A phenylalanine sits on one helix of a bacterial methyltransferase domain protein, offering its flat, oily ring as part of a largely hydrophobic site bordered by more polar loops. That protein is our target, and the binder is a 70-residue miniprotein with two helices.

Target sequence: MDPKFWPNKEAEKLRYIEHNNDVEDPRYQSFLKPIVDKVVADQKSTDKGLDYGAGPGPVVQYLLDQVGFKISLFDPFFHNHPENLKQTYDYIILTEVVEHFHSPKEEFHKLSHLLKPGGSLYILTHPYDDSINFESWYYKNDRTHTFFYTAEAFAWILNQYGFKNLEIHNRIIILKK

Starting binder: MSEKKKALIELLEYLFDKYEEAKGAYKEIDNAPPGVMSQEERDRLLGIHLAMMILLMLLISEVKDEIEKQ

Predicted structure:
Amino acid sequence: MDPKFWPNKEAEKLRYIEHNNDVEDPRYQSFLKPIVDKVVADQKSTDKGLDYGAGPGPVVQYLLDQVGFKISLFDPFFHNHPENLKQTYDYIILTEVVEHFHSPKEEFHKLSHLLKPGGSLYILTHPYDDSINFESWYYKNDRTHTFFYTAEAFAWILNQYGFKNLEIHNRIIILKK
Amino acid sequence: MSEKKKALIELLEYLFDKYEEAKGAYKEIDNAPPGVMSQEERDRLLGIHLAMMILLMLLISEVKDEIEKQ
């Protein structure tokens, strides 16, 4: 099940340290601000949140704290707090984590389990690629039959993981339980 | 190899091709010069391809598991 997608633990830890050492770096803050702003717009400061895969410098937590949002952290290397995986949350934030999942099926089942009913999973990831034209999945064109087939498969897979809906807000993907 | 397993492997190859095509489209859009499209258009298209990649990742995972059951 675990192919070579996941570098060894030490190499992964070193990459995180190099990228996330300074929570006050304004360039990294600017990259993450859109997902923070979306969470603040959608959620109340009293809602229970988790930053999953927070890294050594949890910039999302830093930015949320400045506007009165308190968020729990989990990261297997830098914030290994397994008690935080024994609770449920109104929202979970993933920044640059999904592309590193060794077992995406297992991780998304876990994340869905960690969400309260009606909870939301906010995803900001640095990109892979994809050729299925998602505009044709949402809009009619000469690929309508392909679009409907793809939409049915996507709706099916969301339901397999307990999600009712997927929303797209610019670079932010939101899965709603 | 059964016909069902053969069909699942073909589906898996199709899903991999679609995943790699979406990654290429994402990279092309992300690397487009500033004058080619507005930042709003860029961000919207990037989000669409990210959503497709996530959904394909899950579909690929399910098809792989089904192949292993055969």

Nothing here is measured in a lab: both the structures and the effect of each mutation are computed predictions.

At the start, binder helix 2 lies across that ring, F154, and the target's F108, I157 and Y161, while helix 1 touches the target loop around P127. Each round mutates the working design, the best one so far.

What does A22F do on binder helix 1?

Result: Predicted affinity decreases sharply. Neither alanine nor phenylalanine holds a steady target contact here, but the binder shifts, and its L55 leaves target L158 and L166. The ring may act indirectly, by changing how the helices sit.

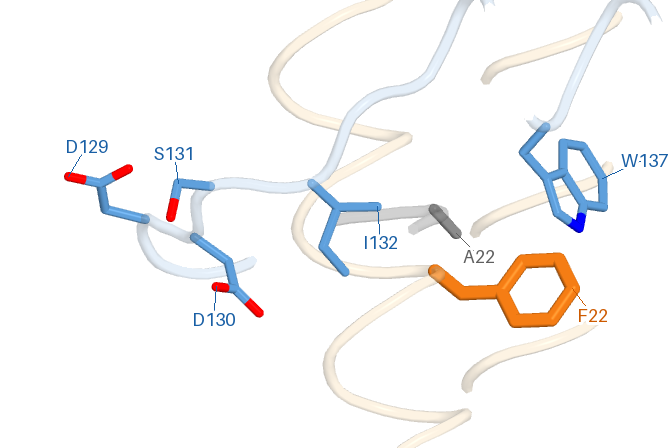
A22F near target I132 and W137, with the old side chain gray, the new one orange and target residues blue. These views use one predicted model apiece and draw its polar contacts as dashes; the description keeps to bonds found in a majority of the models.

What about leucine at the same position, A22L?

Result: It is predicted to bind worse. Leucine reaches target Y138, but the binder moves and helix 2 loses packing on target I173 and V98, apparently a poor exchange.

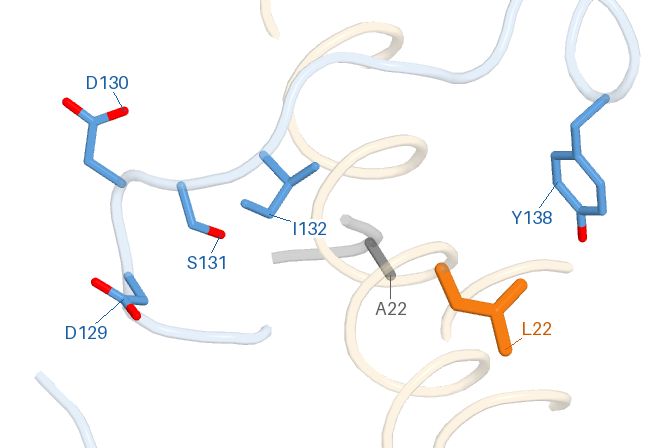
A22L beside target I132 and Y138.

How does L58T on helix 2 fare?

Result: It comes out far behind in the prediction. Leucine nestles against target F108, I157 and Y161; with threonine, the binder cannot be placed reliably. A shorter, polar side chain probably leaves this hydrophobic patch underfilled.

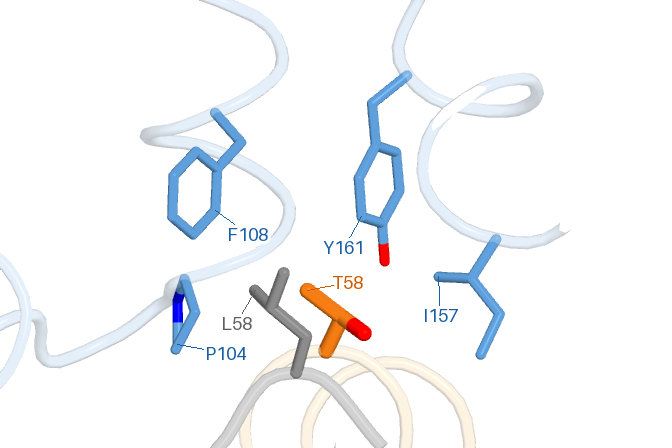
L58T among target F108, I157 and Y161.

Back on helix 1, what happens with A22H?

Result: Predicted affinity is essentially unchanged, so alanine stays. Histidine grazes target W137, and the pose moves again, showing that a shift alone need not be costly.

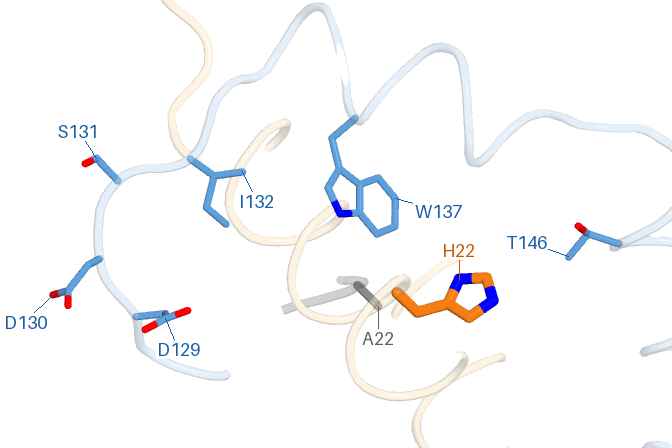
A22H near target W137 and T146.

What if Y26W on helix 1 joins M53G and L58F on helix 2?

Result: The combination is expected to reduce affinity greatly. Binder Y26 and M53 both rest on target P127, and L58 fills the hydrophobic patch, but the variant has no dependable pose. Larger rings may crowd the interface and glycine may loosen the helix, though these effects cannot be separated.

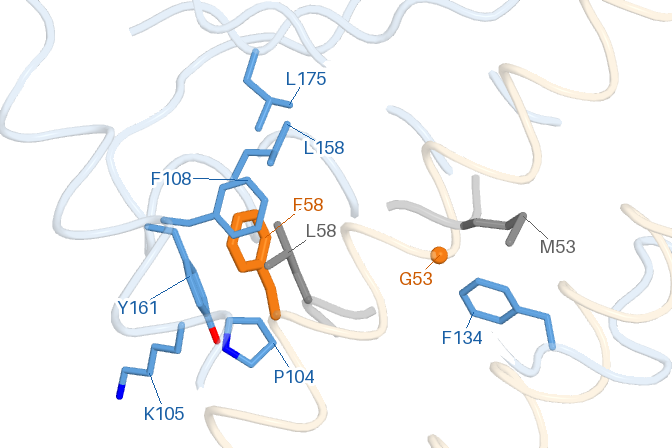
L58F and M53G near target P104, F108 and Y161.

What does trimming helix 2 with L50A do?

Result: It is expected to enhance affinity and joins the working design. Leucine lies against target T125, P127, R171 and I173, whereas alanine only brushes T125 and I173. The binder resettles, giving up a backbone hydrogen bond to target N170 while helix 1 meets target F147 and W137. Removing bulk may make room for this new seating.

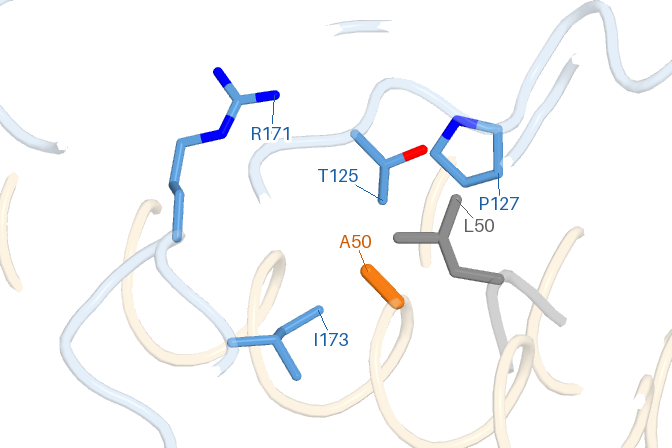
L50A with target T125, P127, R171 and I173.

What does E10D do on helix 1?

Result: The prediction is about level, and glutamate stays. The shorter aspartate loses contact with target H145, suggesting that this contact contributes little.

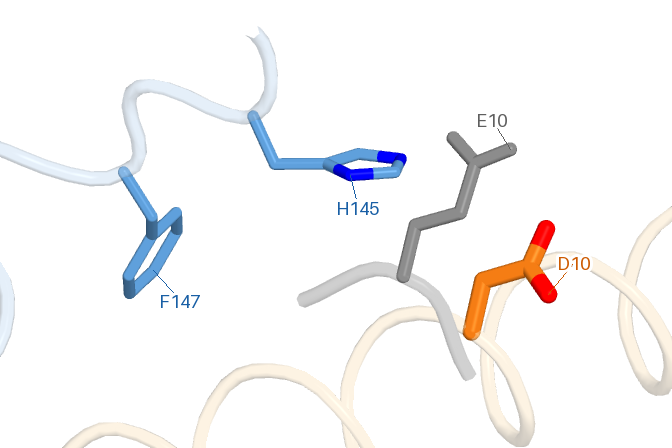
E10D near target H145 and F147.

And next door, I9A?

Result: Predicted binding hardly changes, so isoleucine remains. Alanine still reaches target Y139, and helix 1 loses contacts with target W137 and the F147 backbone at no evident cost.

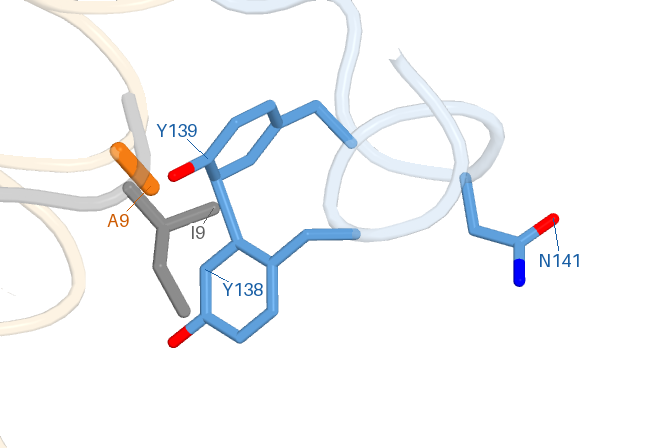
I9A beside target Y138 and Y139.

What follows from E62M, late in helix 2?

Result: Predicted affinity decreases. Glutamate forms a salt bridge with target K105 and a hydrogen bond to Y161. In a shifted pose, methionine rests on target W156, Q160 and Y161, but this packing seems not to repay the lost polar bonds.

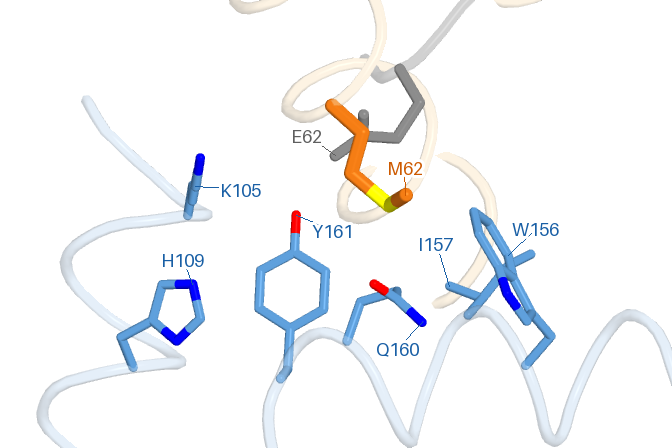
E62M with target K105, W156, Q160 and Y161.

How do R42A, A50G and L55F fare together on helix 2?

Result: The variant is expected to be a much weaker binder. R42A removes a positive charge near target R171, and glycine keeps alanine's light contacts, though it generally destabilizes helices. Phenylalanine at 55 keeps target F154 but trades L158 and L166 for T150, A153 and I157. The pose shifts and helix 1 swaps contacts, with no single mutation clearly responsible.

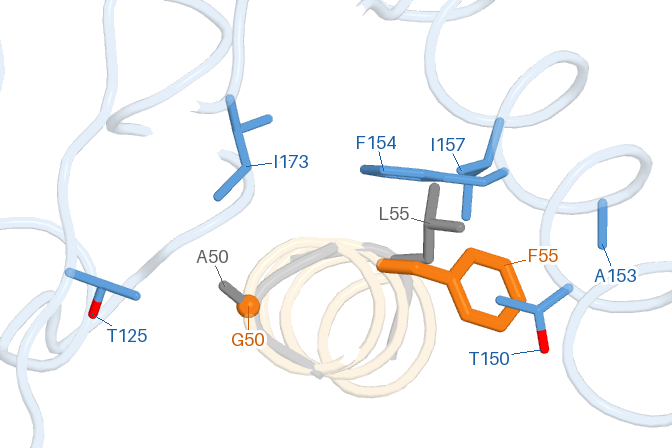
L55F and A50G near target F154, I157 and T125, with the old binder overlaid on the new pose.

What about Y14Q on helix 1 with M57R and K64G on helix 2?

Result: The trio comes out ahead in the prediction and is carried forward alongside L50A. Methionine at 57 touches target P104, F108 and I132; arginine keeps P104 and hydrogen bonds to the backbone of target V98 and F101. Meanwhile, Y14Q gives up target F147 and Y149, and K64G gives up target W137. Arginine's long reach and hydrogen bond donors plausibly suit this stretch of backbone, but the round does not isolate its effect.

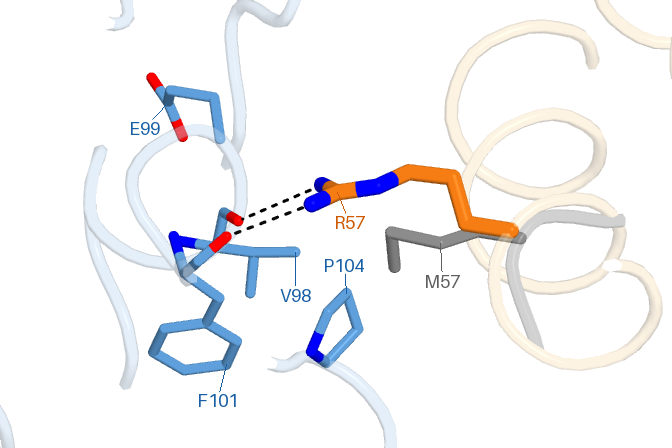
M57R with target V98, F101 and P104, the old binder superimposed on the new pose.

What comes of K18F and A25V on helix 1, plus E62D on helix 2?

Result: This set is predicted to bind far worse. Phenylalanine at 18 gains contact with target T146 and F147, while position 25 still has no steady partner. Aspartate at 62 keeps the hydrogen bond to target Y161 but loses the salt bridge to K105. It may be too short to serve both, although the other mutations could share the blame.

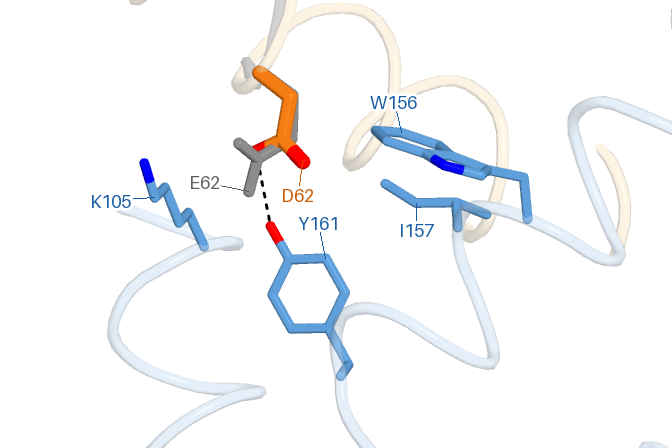
E62D near target K105, I157 and Y161, with the old binder overlaid on the new pose.

How does E28A on helix 1 fare?

Result: It is expected to reduce affinity. Glutamate has no lasting target contact, whereas alanine meets target F134 and W137. The binder also moves, and its A50 leaves target P127, so the new contacts may come at the price of a poorer overall fit.

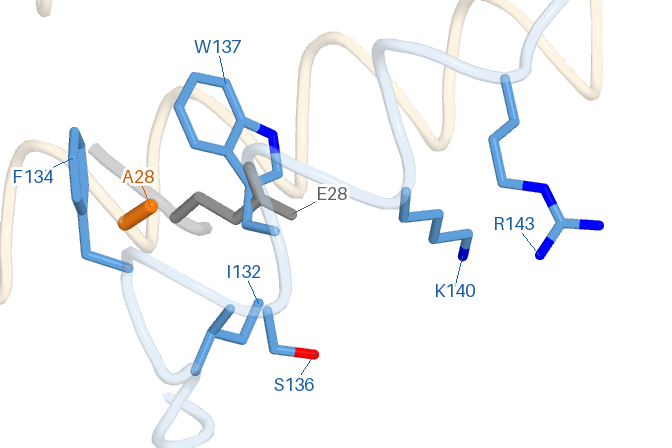
E28A beside target F134 and W137.

What do D43E, R44M and A50F do on helix 2?

Result: Predicted affinity decreases steeply, and the binder's placement becomes uncertain. In the working design, D43 leans on target N170 and R171, R44 skims N170, and A50 sits against target P127. A ring at 50 may be too bulky, which would fit the gain from L50A, but it is not tested alone.

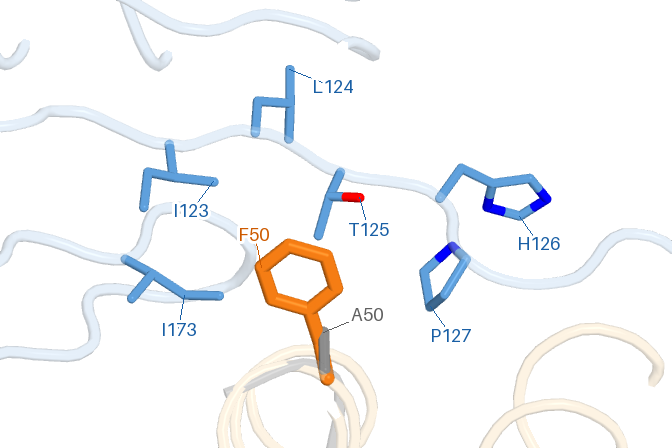
A50F among target T125, P127 and I173, with the variant overlaid on the earlier pose.

And L55E, L56F and L58A, further along that helix?

Result: They come out far behind in the prediction, with no trustworthy pose. Together, the three leucines cover target residues including F108, F154, I157 and Y161. Adding a charge, a larger ring and a gap at once probably spoils the match to this oily surface.

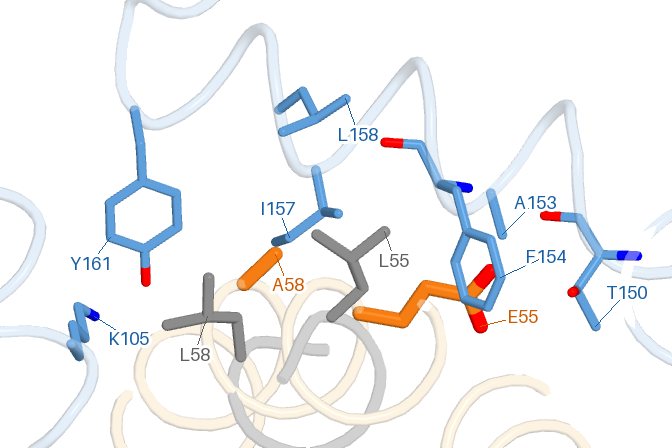
L58A and L55E near target F154, I157 and Y161, with the variant placed on the earlier pose.

What happens with A25Y and D30G on helix 1 and I54A on helix 2?

Result: A much weaker binder is expected, and no pose can be assigned with confidence. Beforehand, A25 has no steady partner, D30 grazes target H126 and Y128, and I54 tucks against target V98, F108 and I123. Alanine at 54 may leave a cavity, though the helix 1 mutations could also contribute.

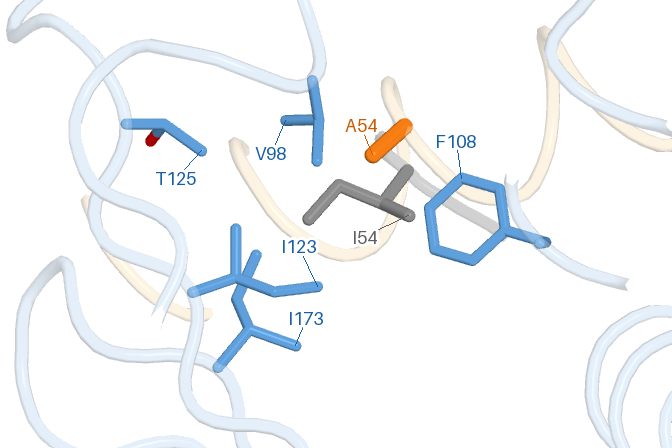
I54A among target V98, F108 and I123.

What about Y19R on helix 1, M37L in the connecting loop and E40M on helix 2?

Result: The variant is predicted to bind much worse. Of the old residues, only E40 even brushes the target, at N170, and none of the new ones holds a contact. In the shifted pose, binder K23 gains a salt bridge with target D129 and binder L59 leaves target W156. These contacts do not explain so large a drop.

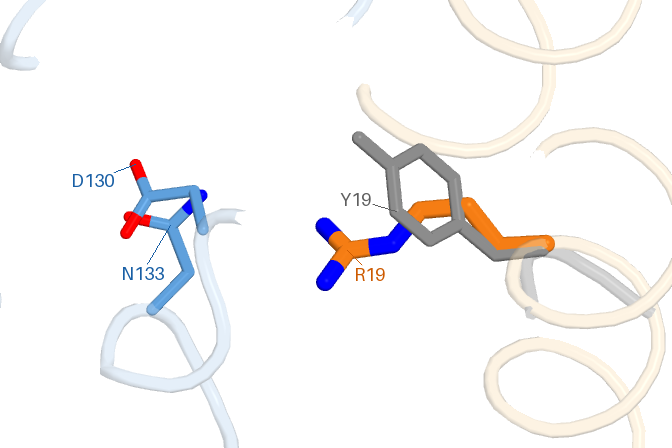
Y19R near target D130 and N133, with the old binder overlaid on the new pose.

What does Y19I do by itself?

Result: Predicted affinity decreases greatly. Neither side chain steadily touches the target, yet the binder moves: helix 2 meets target F134 and E135, and binder Y26 loses its hydrogen bonds to target H126 and R171. Tyrosine at 19 may support the binder's own shape.

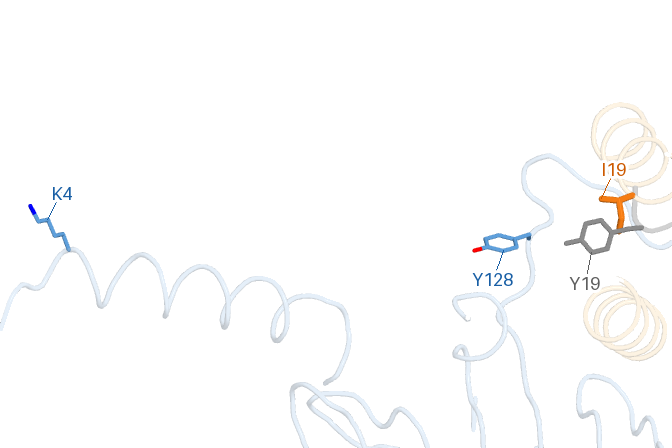
Y19I near target K4 and Y128.

The best design overall carries Y14Q, L50A, M57R and K64G. It is predicted to bind far better than the start, with a confidently modelled interface.

Final binder: MSEKKKALIELLEQLFDKYEEAKGAYKEIDNAPPGVMSQEERDRLLGIHAAMMILLRLLISEVGDEIEKQ

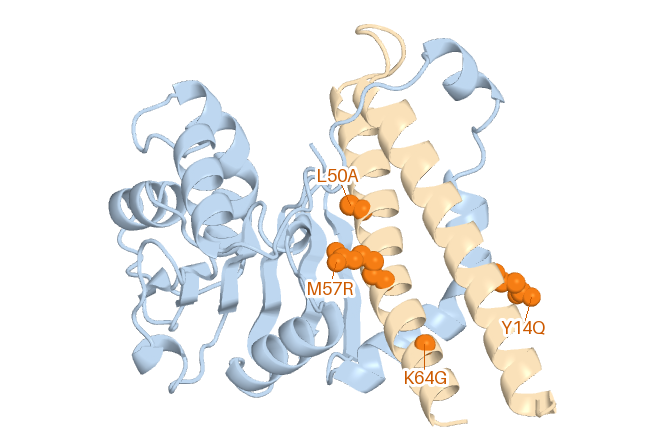
The final complex, with the target pale blue, the binder pale orange and the side chains changed from the start as orange spheres.

For this target, the predictions favor a helix with an aliphatic face: binder I54 against target V98, F108 and I123, and leucines at 55, 58 and 59 across target F154, I157 and Y161. Alanine is preferred to leucine at binder position 50, beside target P127. Around that core, they favor polar partners with enough reach: glutamate at 62 for target K105 and Y161, tyrosine at 26 for target H126 and R171, and arginine at 57 for the backbone of target V98 and F101, though the last two are never varied alone.

They disfavor threonine at 58, methionine at 62, and combinations that shrink, enlarge or charge the core side chains. They also favor keeping binder Y19 and E28 and avoiding large hydrophobic residues at 22, even though these positions make no steady target contact in the final design.